Interviewer: The target is a DUF11 domain-containing protein from Alcanivoracaceae: MKFLAPLFVALGTTFASALAGAAPVIELNILAEKELVETSPEGEQVRRRVSAADAAPGEVIFYTLRYSNTGDEAARNVRIDNPVPDGTEYQADSAWGDNAEILFSIDGGTTYKGPANLTYETTNNQGRSEQRRAQPEQYNAVRWIVTEIPAGQQGSVGFSVVVQ

The starting antibody Fv, numbered sequentially along its heavy (HC) and light (LC) chains, is: VH: QVQLVQSGSELKKPGASVRISCKASGYDLTRFQMNWVRQAPGQGLEWMGWISRNGGFATYAQAFTGRFVFSLDTSVNTAYLQINSLEAGDTAVYYCARSAPLIIGALEYWGQGTLVTVSS VL: QSALTQPPSASGSPGQSVTISCTGTSSDVGLAFLVSWYQQHPGSAPKLIIYENDKRSSGVPDRFSGSKSGNTASLTVSGLQAEDEADYYCSSSGFGFEWVFGGGTKLTVL

Co-folded model of the target and the binder:
Amino acid sequence: MKFLAPLFVALGTTFASALAGAAPVIELNILAEKELVETSPEGEQVRRRVSAADAAPGEVIFYTLRYSNTGDEAARNVRIDNPVPDGTEYQADSAWGDNAEILFSIDGGTTYKGPANLTYETTNNQGRSEQRRAQPEQYNAVRWIVTEIPAGQQGSVGFSVVVQ
Amino acid sequence: QVQLVQSGSELKKPGASVRISCKASGYDLTRFQMNWVRQAPGQGLEWMGWISRNGGFATYAQAFTGRFVFSLDTSVNTAYLQINSLEAGDTAVYYCARSAPLIIGALEYWGQGTLVTVSS
Amino acid sequence: QSALTQPPSASGSPGQSVTISCTGTSSDVGLAFLVSWYQQHPGSAPKLIIYENDKRSSGVPDRFSGSKSGNTASLTVSGLQAEDEADYYCSSSGFGFEWVFGGGTKLTVL
Repeated sequence: MKFLAPLFVALGTTFASALAGAAPVIELNILAEKELVETSPEGEQVRRRVSAADAAPGEVIFYTLRYSNTGDEAARNVRIDNPVPDGTEYQADSAWGDNAEILFSIDGGTTYKGPANLTYETTNNQGRSEQRRAQPEQYNAVRWIVTEIPAGQQGSVGFSVVVQ
Repeated sequence: QVQLVQSGSELKKPGASVRISCKASGYDLTRFQMNWVRQAPGQGLEWMGWISRNGGFATYAQAFTGRFVFSLDTSVNTAYLQINSLEAGDTAVYYCARSAPLIIGALEYWGQGTLVTVSS
Repeated sequence: QSALTQPPSASGSPGQSVTISCTGTSSDVGLAFLVSWYQQHPGSAPKLIIYENDKRSSGVPDRFSGSKSGNTASLTVSGLQAEDEADYYCSSSGFGFEWVFGGGTKLTVL
């Protein structure tokens, strides 16, 4: 049985359902980089970022998450979540992003809080339950809440890790 | 030469339990999370969840809370999936899978799969 | 249940190009995704072919390419060969660490 498409649904109503660009459209790319130290012809050390093709223990990897709104409406309170990659540890204080609230998780992305409020329950050396503040190496995810991305605009957020 | 080698196929009756092993070689299991993925016969891939690299917690997709238990034995570099109170609907191939460094949001290394058949 | 929607099947003749789509729901406005693609031949484990929207995994021929625009990701297989006949799955992170797979597309080489 063939369902012939509605011949008149395509008129102005279908045009409304095909309303081009009446919404934000967020695109994301990620870039992983390393820093190389090179000596200039004058003998000075110069630092340069290059695309990371591999990772060795002790190297620092810089992640940049580039976003853009290719739609025709502003996006508000845009949530960008990213894990701390396996085989790495989050580098303390490395997360950045203009116009963004930055939160972290230690429970695999189930809950996110700022560093001051990111605590866990443990047992002290006296056998009592206590709350401890998580250390940066315990972070396993980062969340940016970008306040607004105007239509046609782009930006970036990022963080660094140390390869284990 | 990262490799994930899973235990062999299992034939079980409803109500029984099964434990699938996933032995890692070429890397230290405690450095990466281990993911589990189910594929029922003739069906697509279904992410089940993952266990943290130190085994301190596990995250289960909503459909897999309750009867499915992830664990690690770091002394033998092996991850486990236990399925309790097996039902006929648990018949599937189960995969362990792991990410790679520098790759976000993707599973680079896969075990060969373990077929669990549940029949009365 | 944030499903990634794929067509259930696709086909092409040897030497042609085929594009498989993967669309997220509009309820995810404001969520940014990184999409990966997996190839699975019968009886085998899935194999990662594309990660981070458009990067090829090691050893994957350059006739496989990925792209993403808006809530839609695309896998294009050009120069179609018989061994490309397989199931293809897209995948992305949903909210937080929760991962989802698309329903899969069976690619037939005619």

Designer: All structures and binding outcomes here are computed predictions, not laboratory measurements.

Interviewer: What happens with HC Q33Y, HC F57Y and LC G30W?

Designer: The starting design has no reliable placement on the target, so the old contacts are unknown. Predicted binding is weaker, and the parent stays. The variant's placement is uncertain too, leaving the loss unexplained.

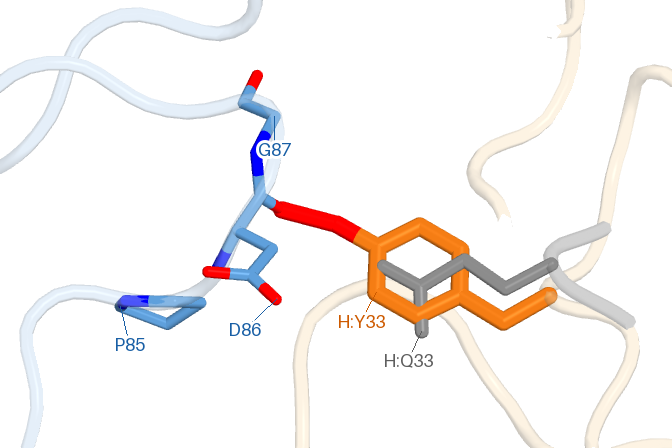
HC Q33Y near target P85, D86 and G87, with the old binder overlaid on the new pose, the old side chain gray, the new orange and target residues blue. The close-ups each come from a single predicted structure, whose polar contacts are dashed; only those that persist from model to model count as bonds in the text.

Interviewer: And HC P101L, in CDR-H3?

Designer: The proline's contacts are likewise unknown. This is a predicted gain and becomes the parent. A definite pose emerges, with leucine against target G87 and V163. Its nonpolar reach may help, as may freeing the backbone from proline's ring.

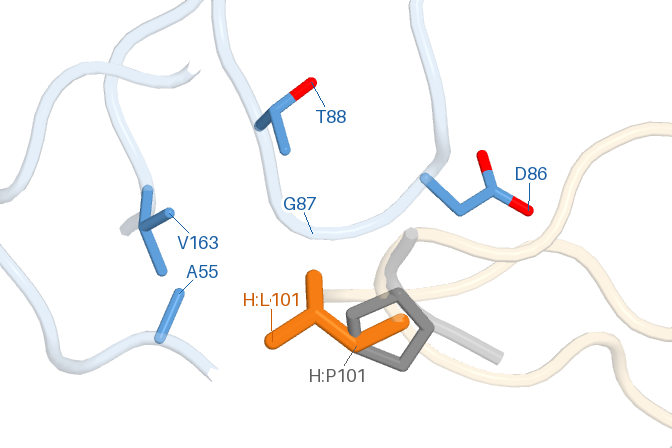
HC P101L beside target G87 and V163.

Interviewer: What about HC G55L with LC S93L?

Designer: Neither old residue consistently touches the target. The pair is predicted to strengthen binding and is kept. In a shifted pose, HC L55 meets target N140, the HC L102 backbone hydrogen-bonds to target Y63, and LC F97 reaches target D81, though some other packing goes. LC L93 makes no lasting contact, but neither mutation can take sole credit.

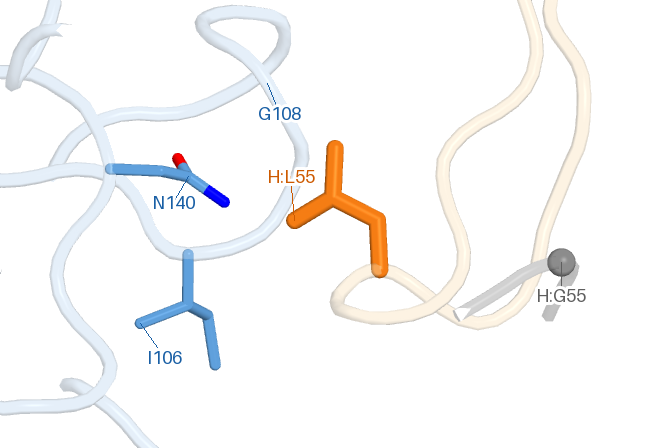
HC G55L near target G108 and N140, with the old binder overlaid.

Interviewer: HC Q33 lies against target D86 and bonds to it through the backbone. What does Q33S do?

Designer: Predicted binding is about level, so glutamine stays. Serine keeps the backbone bond but loses the packing. The pose moves, and gains such as a salt bridge between HC R31 and target E89 may offset the lost contacts.

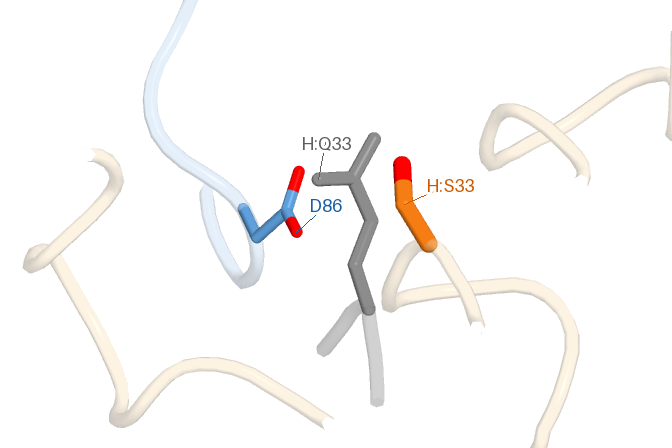
HC Q33S beside target D86.

Interviewer: How do HC M34I and LC L31G fare?

Designer: The methionine has no stable contact, while the leucine grazes target D81, N82 and P83. The predicted loss is large, and both are dropped. Glycine only brushes target I26, isoleucine stays uninvolved, and HC L55 leaves target N140. A looser CDR-L1 or altered packing within HC could be responsible.

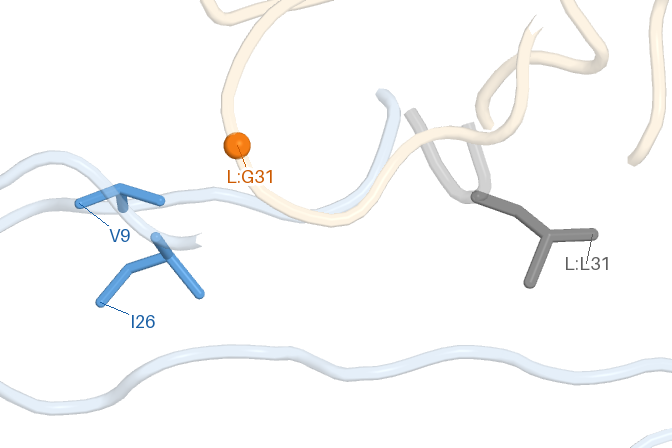
LC L31G near target V9 and I26, with the old binder overlaid.

Interviewer: What of HC E108A, LC A32T and LC F95P together?

Designer: Of these, only LC F95 engages the target, at R79 and D81. The combination is predicted to be advantageous and becomes the parent. LC T32 now rests on target L28, while the new alanine and proline make no steady contact. Threonine's packing or a reshaped CDR-L3 might outweigh the lost contacts, including the hydrogen bond from HC S99 to target D86.

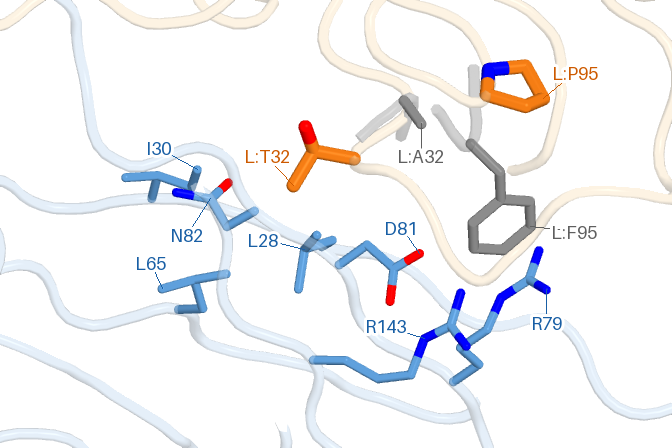
LC F95P and A32T with target L28, R79 and D81.

Interviewer: LC F97 sits against target N82, P83, G108, G109 and A141. What follows from F97N?

Designer: It is predicted to impair binding, so phenylalanine stays. The pose shifts and asparagine merely skims target P83 and G108. A small amide probably cannot cover the surface that the ring does.

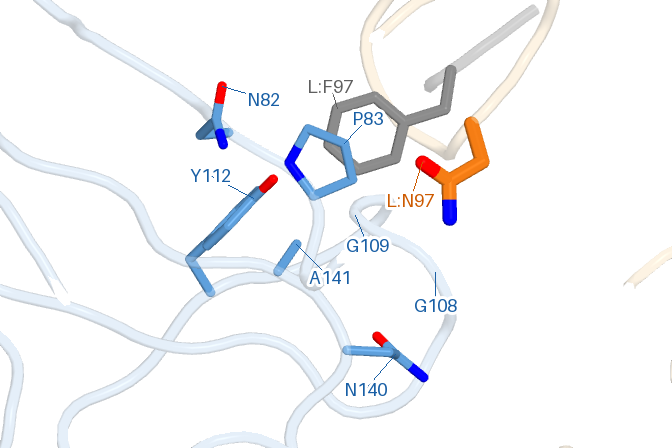
LC F97N among target N82, P83, G108 and A141.

Interviewer: And HC F32K, HC I104V and LC G30P?

Designer: In the parent, HC F32 covers target D86 and G87, HC I104 contacts target Y63, P83 and P85, and LC G30 shares a backbone hydrogen bond with target R79. Predicted binding is far weaker, and the parent stands. Lysine retains only target D86, valine just grazes target N82, and proline, which lacks a backbone NH, loses the bond. Backbone bonds to target G87 and Y63 also vanish, suggesting that several anchors fail together.

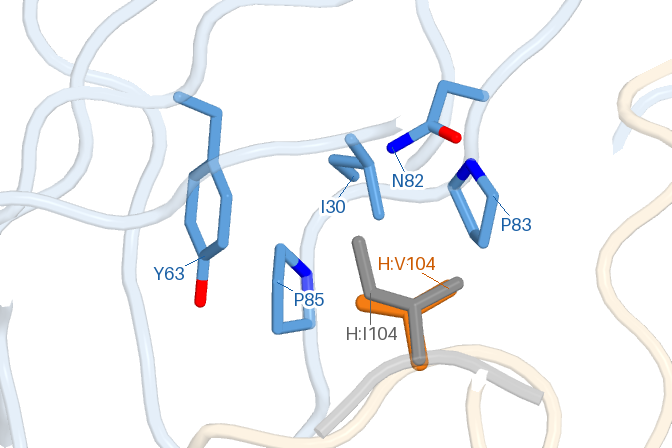
HC I104V with target Y63, N82, P83 and P85.

Interviewer: What about LC G30A with LC F97Y?

Designer: Glycine bonds to target R79, and phenylalanine covers the patch around target P83. The pair is predicted to weaken binding and is discarded. Tyrosine adds hydrogen bonds to the backbone of target V84, G108 and N140, but alanine loses target R79. The new bonds may not repay that loss or the cost of burying a hydroxyl.

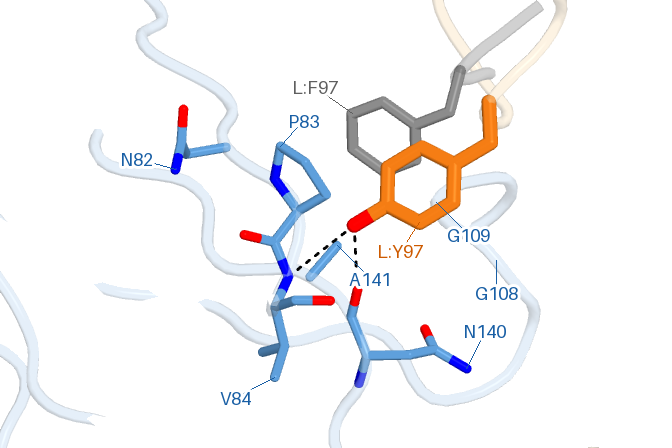
LC F97Y with target P83, V84, G108 and N140.

Interviewer: Suppose HC I104R comes with LC G30S and LC L31V?

Designer: The old residues contact the target's Y63, P83 and P85 patch, R79 and D81, respectively. This is a predicted loss, so none is kept. Arginine hydrogen-bonds to target N82 and the P83 backbone, while serine and valine make only glancing contacts. HC L101 and L102 lose packing too, perhaps because a long, charged side chain displaces their nonpolar loop.

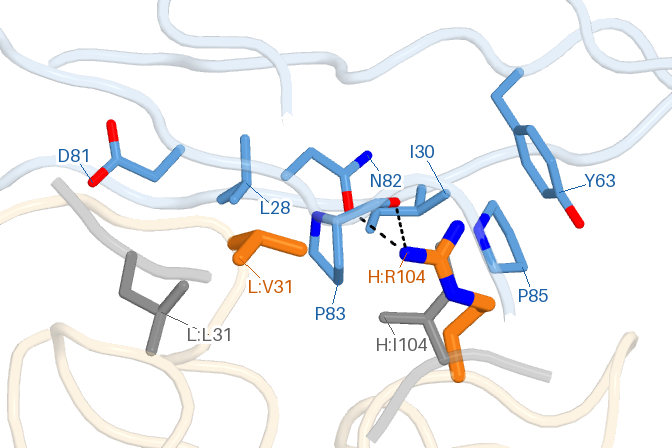
HC I104R and LC L31V with target L28, Y63, N82 and P83.

Interviewer: LC L31 leans on target D81. How does L31H do?

Designer: It is predicted to be tolerated, without an advantage, so leucine remains. Histidine hydrogen-bonds to target R79 while LC F97 picks up target D81, apparently an even trade.

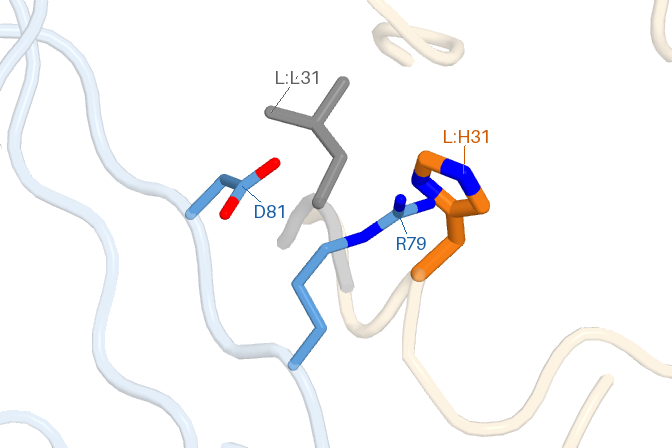
LC L31H beside target R79 and D81.

Interviewer: And HC L55Q, where leucine touches target N140?

Designer: Predicted binding hardly changes, and the parent is retained. Glutamine touches the same residue despite a shifted pose, suggesting that this contact need not be hydrophobic.

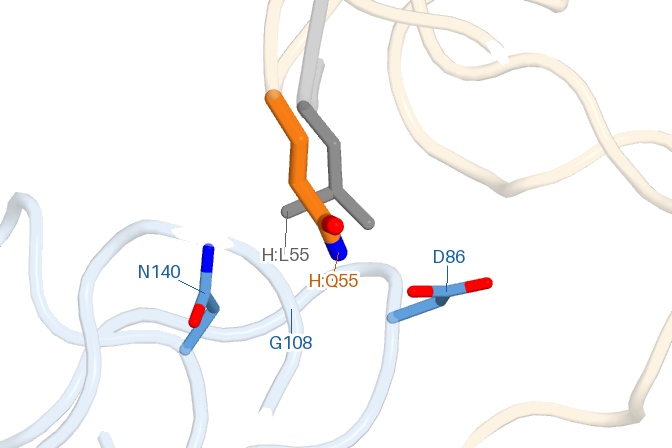
HC L55Q near target D86, G108 and N140.

Interviewer: What do HC L101Y and HC L102V do together?

Designer: HC L101 touches target G87, while HC L102 nestles among target A52, D54, A55 and I61, its backbone bonded to target Y63. The mutations are predicted to be damaging and are dropped. Tyrosine contacts target G87 and V163, but valine reaches only target A52 and A53. Its shorter reach is a plausible cause, though tyrosine's bulk could contribute.

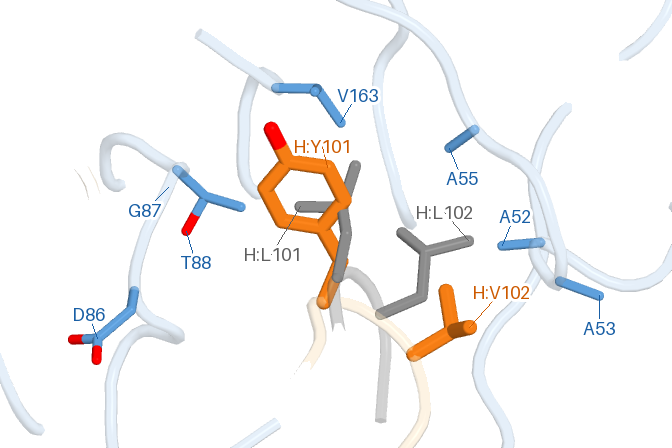
HC L102V and L101Y with target A52, A53, G87 and V163.

Interviewer: LC T32 rests on target L28. What about T32I?

Designer: The prediction is essentially unchanged, so threonine stays. Isoleucine loses that contact as the pose moves, and LC F97 gains target D81. Touching target L28 from here therefore seems dispensable.

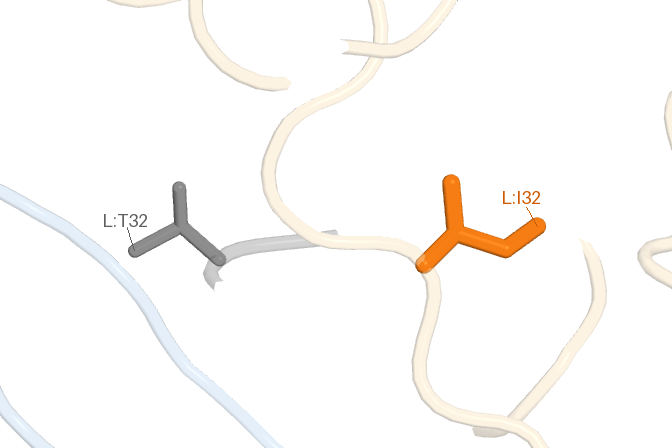
LC T32I with the old binder overlaid and no target residue close enough to draw.

Interviewer: How about LC F97K, replacing the ring beside target P83 and its neighbours?

Designer: Binding is predicted to weaken, and phenylalanine is retained. Lysine only brushes target P83, G108 and N140, although HC S99 regains its bond to target D86. A flexible, charged chain seems a poor substitute for a flat ring.

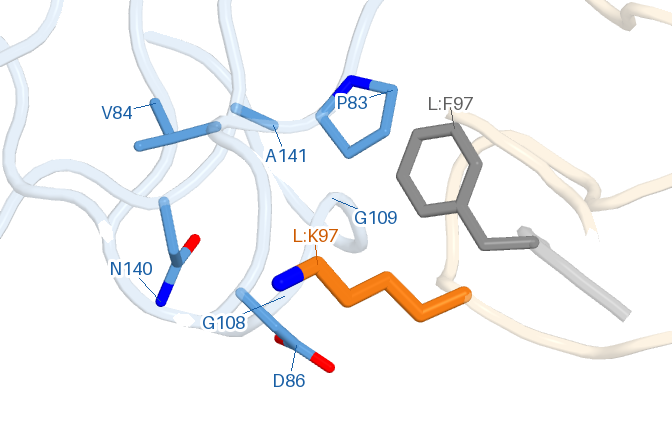
LC F97K with target P83, G108 and N140.

Interviewer: And LC W99T?

Designer: The tryptophan has no persistent target contact. The mutation is predicted to improve binding and is carried forward. Threonine has none either, while LC F97 gains target D81 and HC L102 loses target A55. These contacts do not clearly explain the gain, which may be indirect.

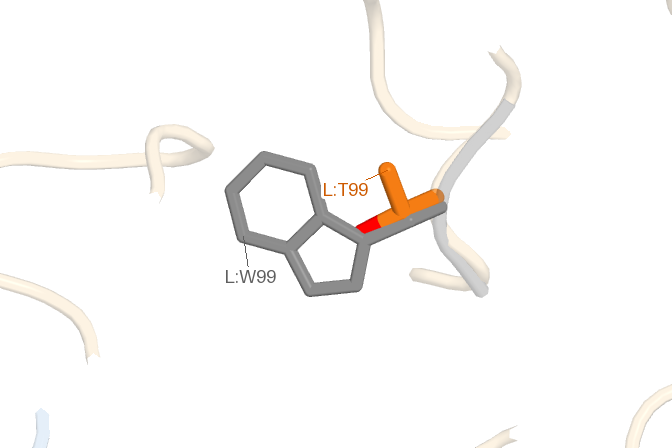
LC W99T, with no target residue close enough to draw.

Interviewer: Which design is best overall?

Designer: The one carrying HC G55L, P101L and E108A with LC A32T, S93L, F95P and W99T. Its interface is confidently modelled, and predicted binding is far stronger than at the start. Its sequence is: VH: QVQLVQSGSELKKPGASVRISCKASGYDLTRFQMNWVRQAPGQGLEWMGWISRNLGFATYAQAFTGRFVFSLDTSVNTAYLQINSLEAGDTAVYYCARSALLIIGALAYWGQGTLVTVSS VL: QSALTQPPSASGSPGQSVTISCTGTSSDVGLTFLVSWYQQHPGSAPKLIIYENDKRSSGVPDRFSGSKSGNTASLTVSGLQAEDEADYYCSSLGPGFETVFGGGTKLTVL

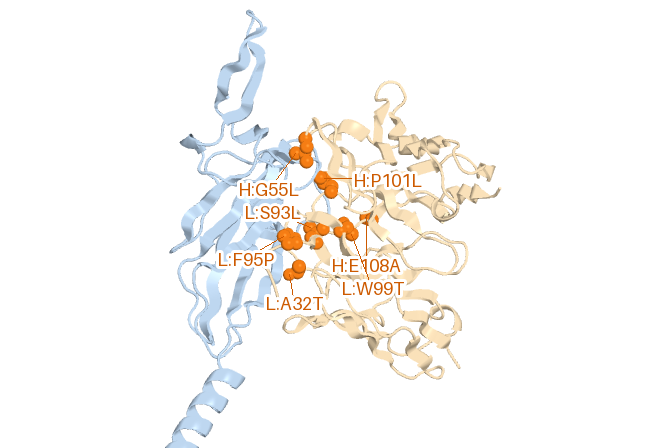
The final complex, with the target pale blue, the binder pale orange and side chains that differ from the start as orange spheres.

Interviewer: What does this target want from a binder?

Designer: The predictions favor a nonpolar CDR-H3, with HC L101 on target G87, HC L102 against target A52, D54 and I61, and HC I104 on target P83 and P85. They also favor phenylalanine at LC 97, covering target D81 to P83 and A141.

HC R31 to Q33 hold target D86 and G87 through backbone bonds and packing. LC F33 and L34 cover target I26, L28 and I30, while LC K68 forms a salt bridge with target E27, though these LC positions are never varied. There is latitude for glutamine at HC 55 and histidine at LC 31, and threonine is preferred to tryptophan at LC 99.

The predictions argue against asparagine or lysine at LC 97. With less certainty, since those mutations come in groups, they also discourage replacing LC G30, shortening HC L102 or I104, and putting a positive charge at HC 32 or 104.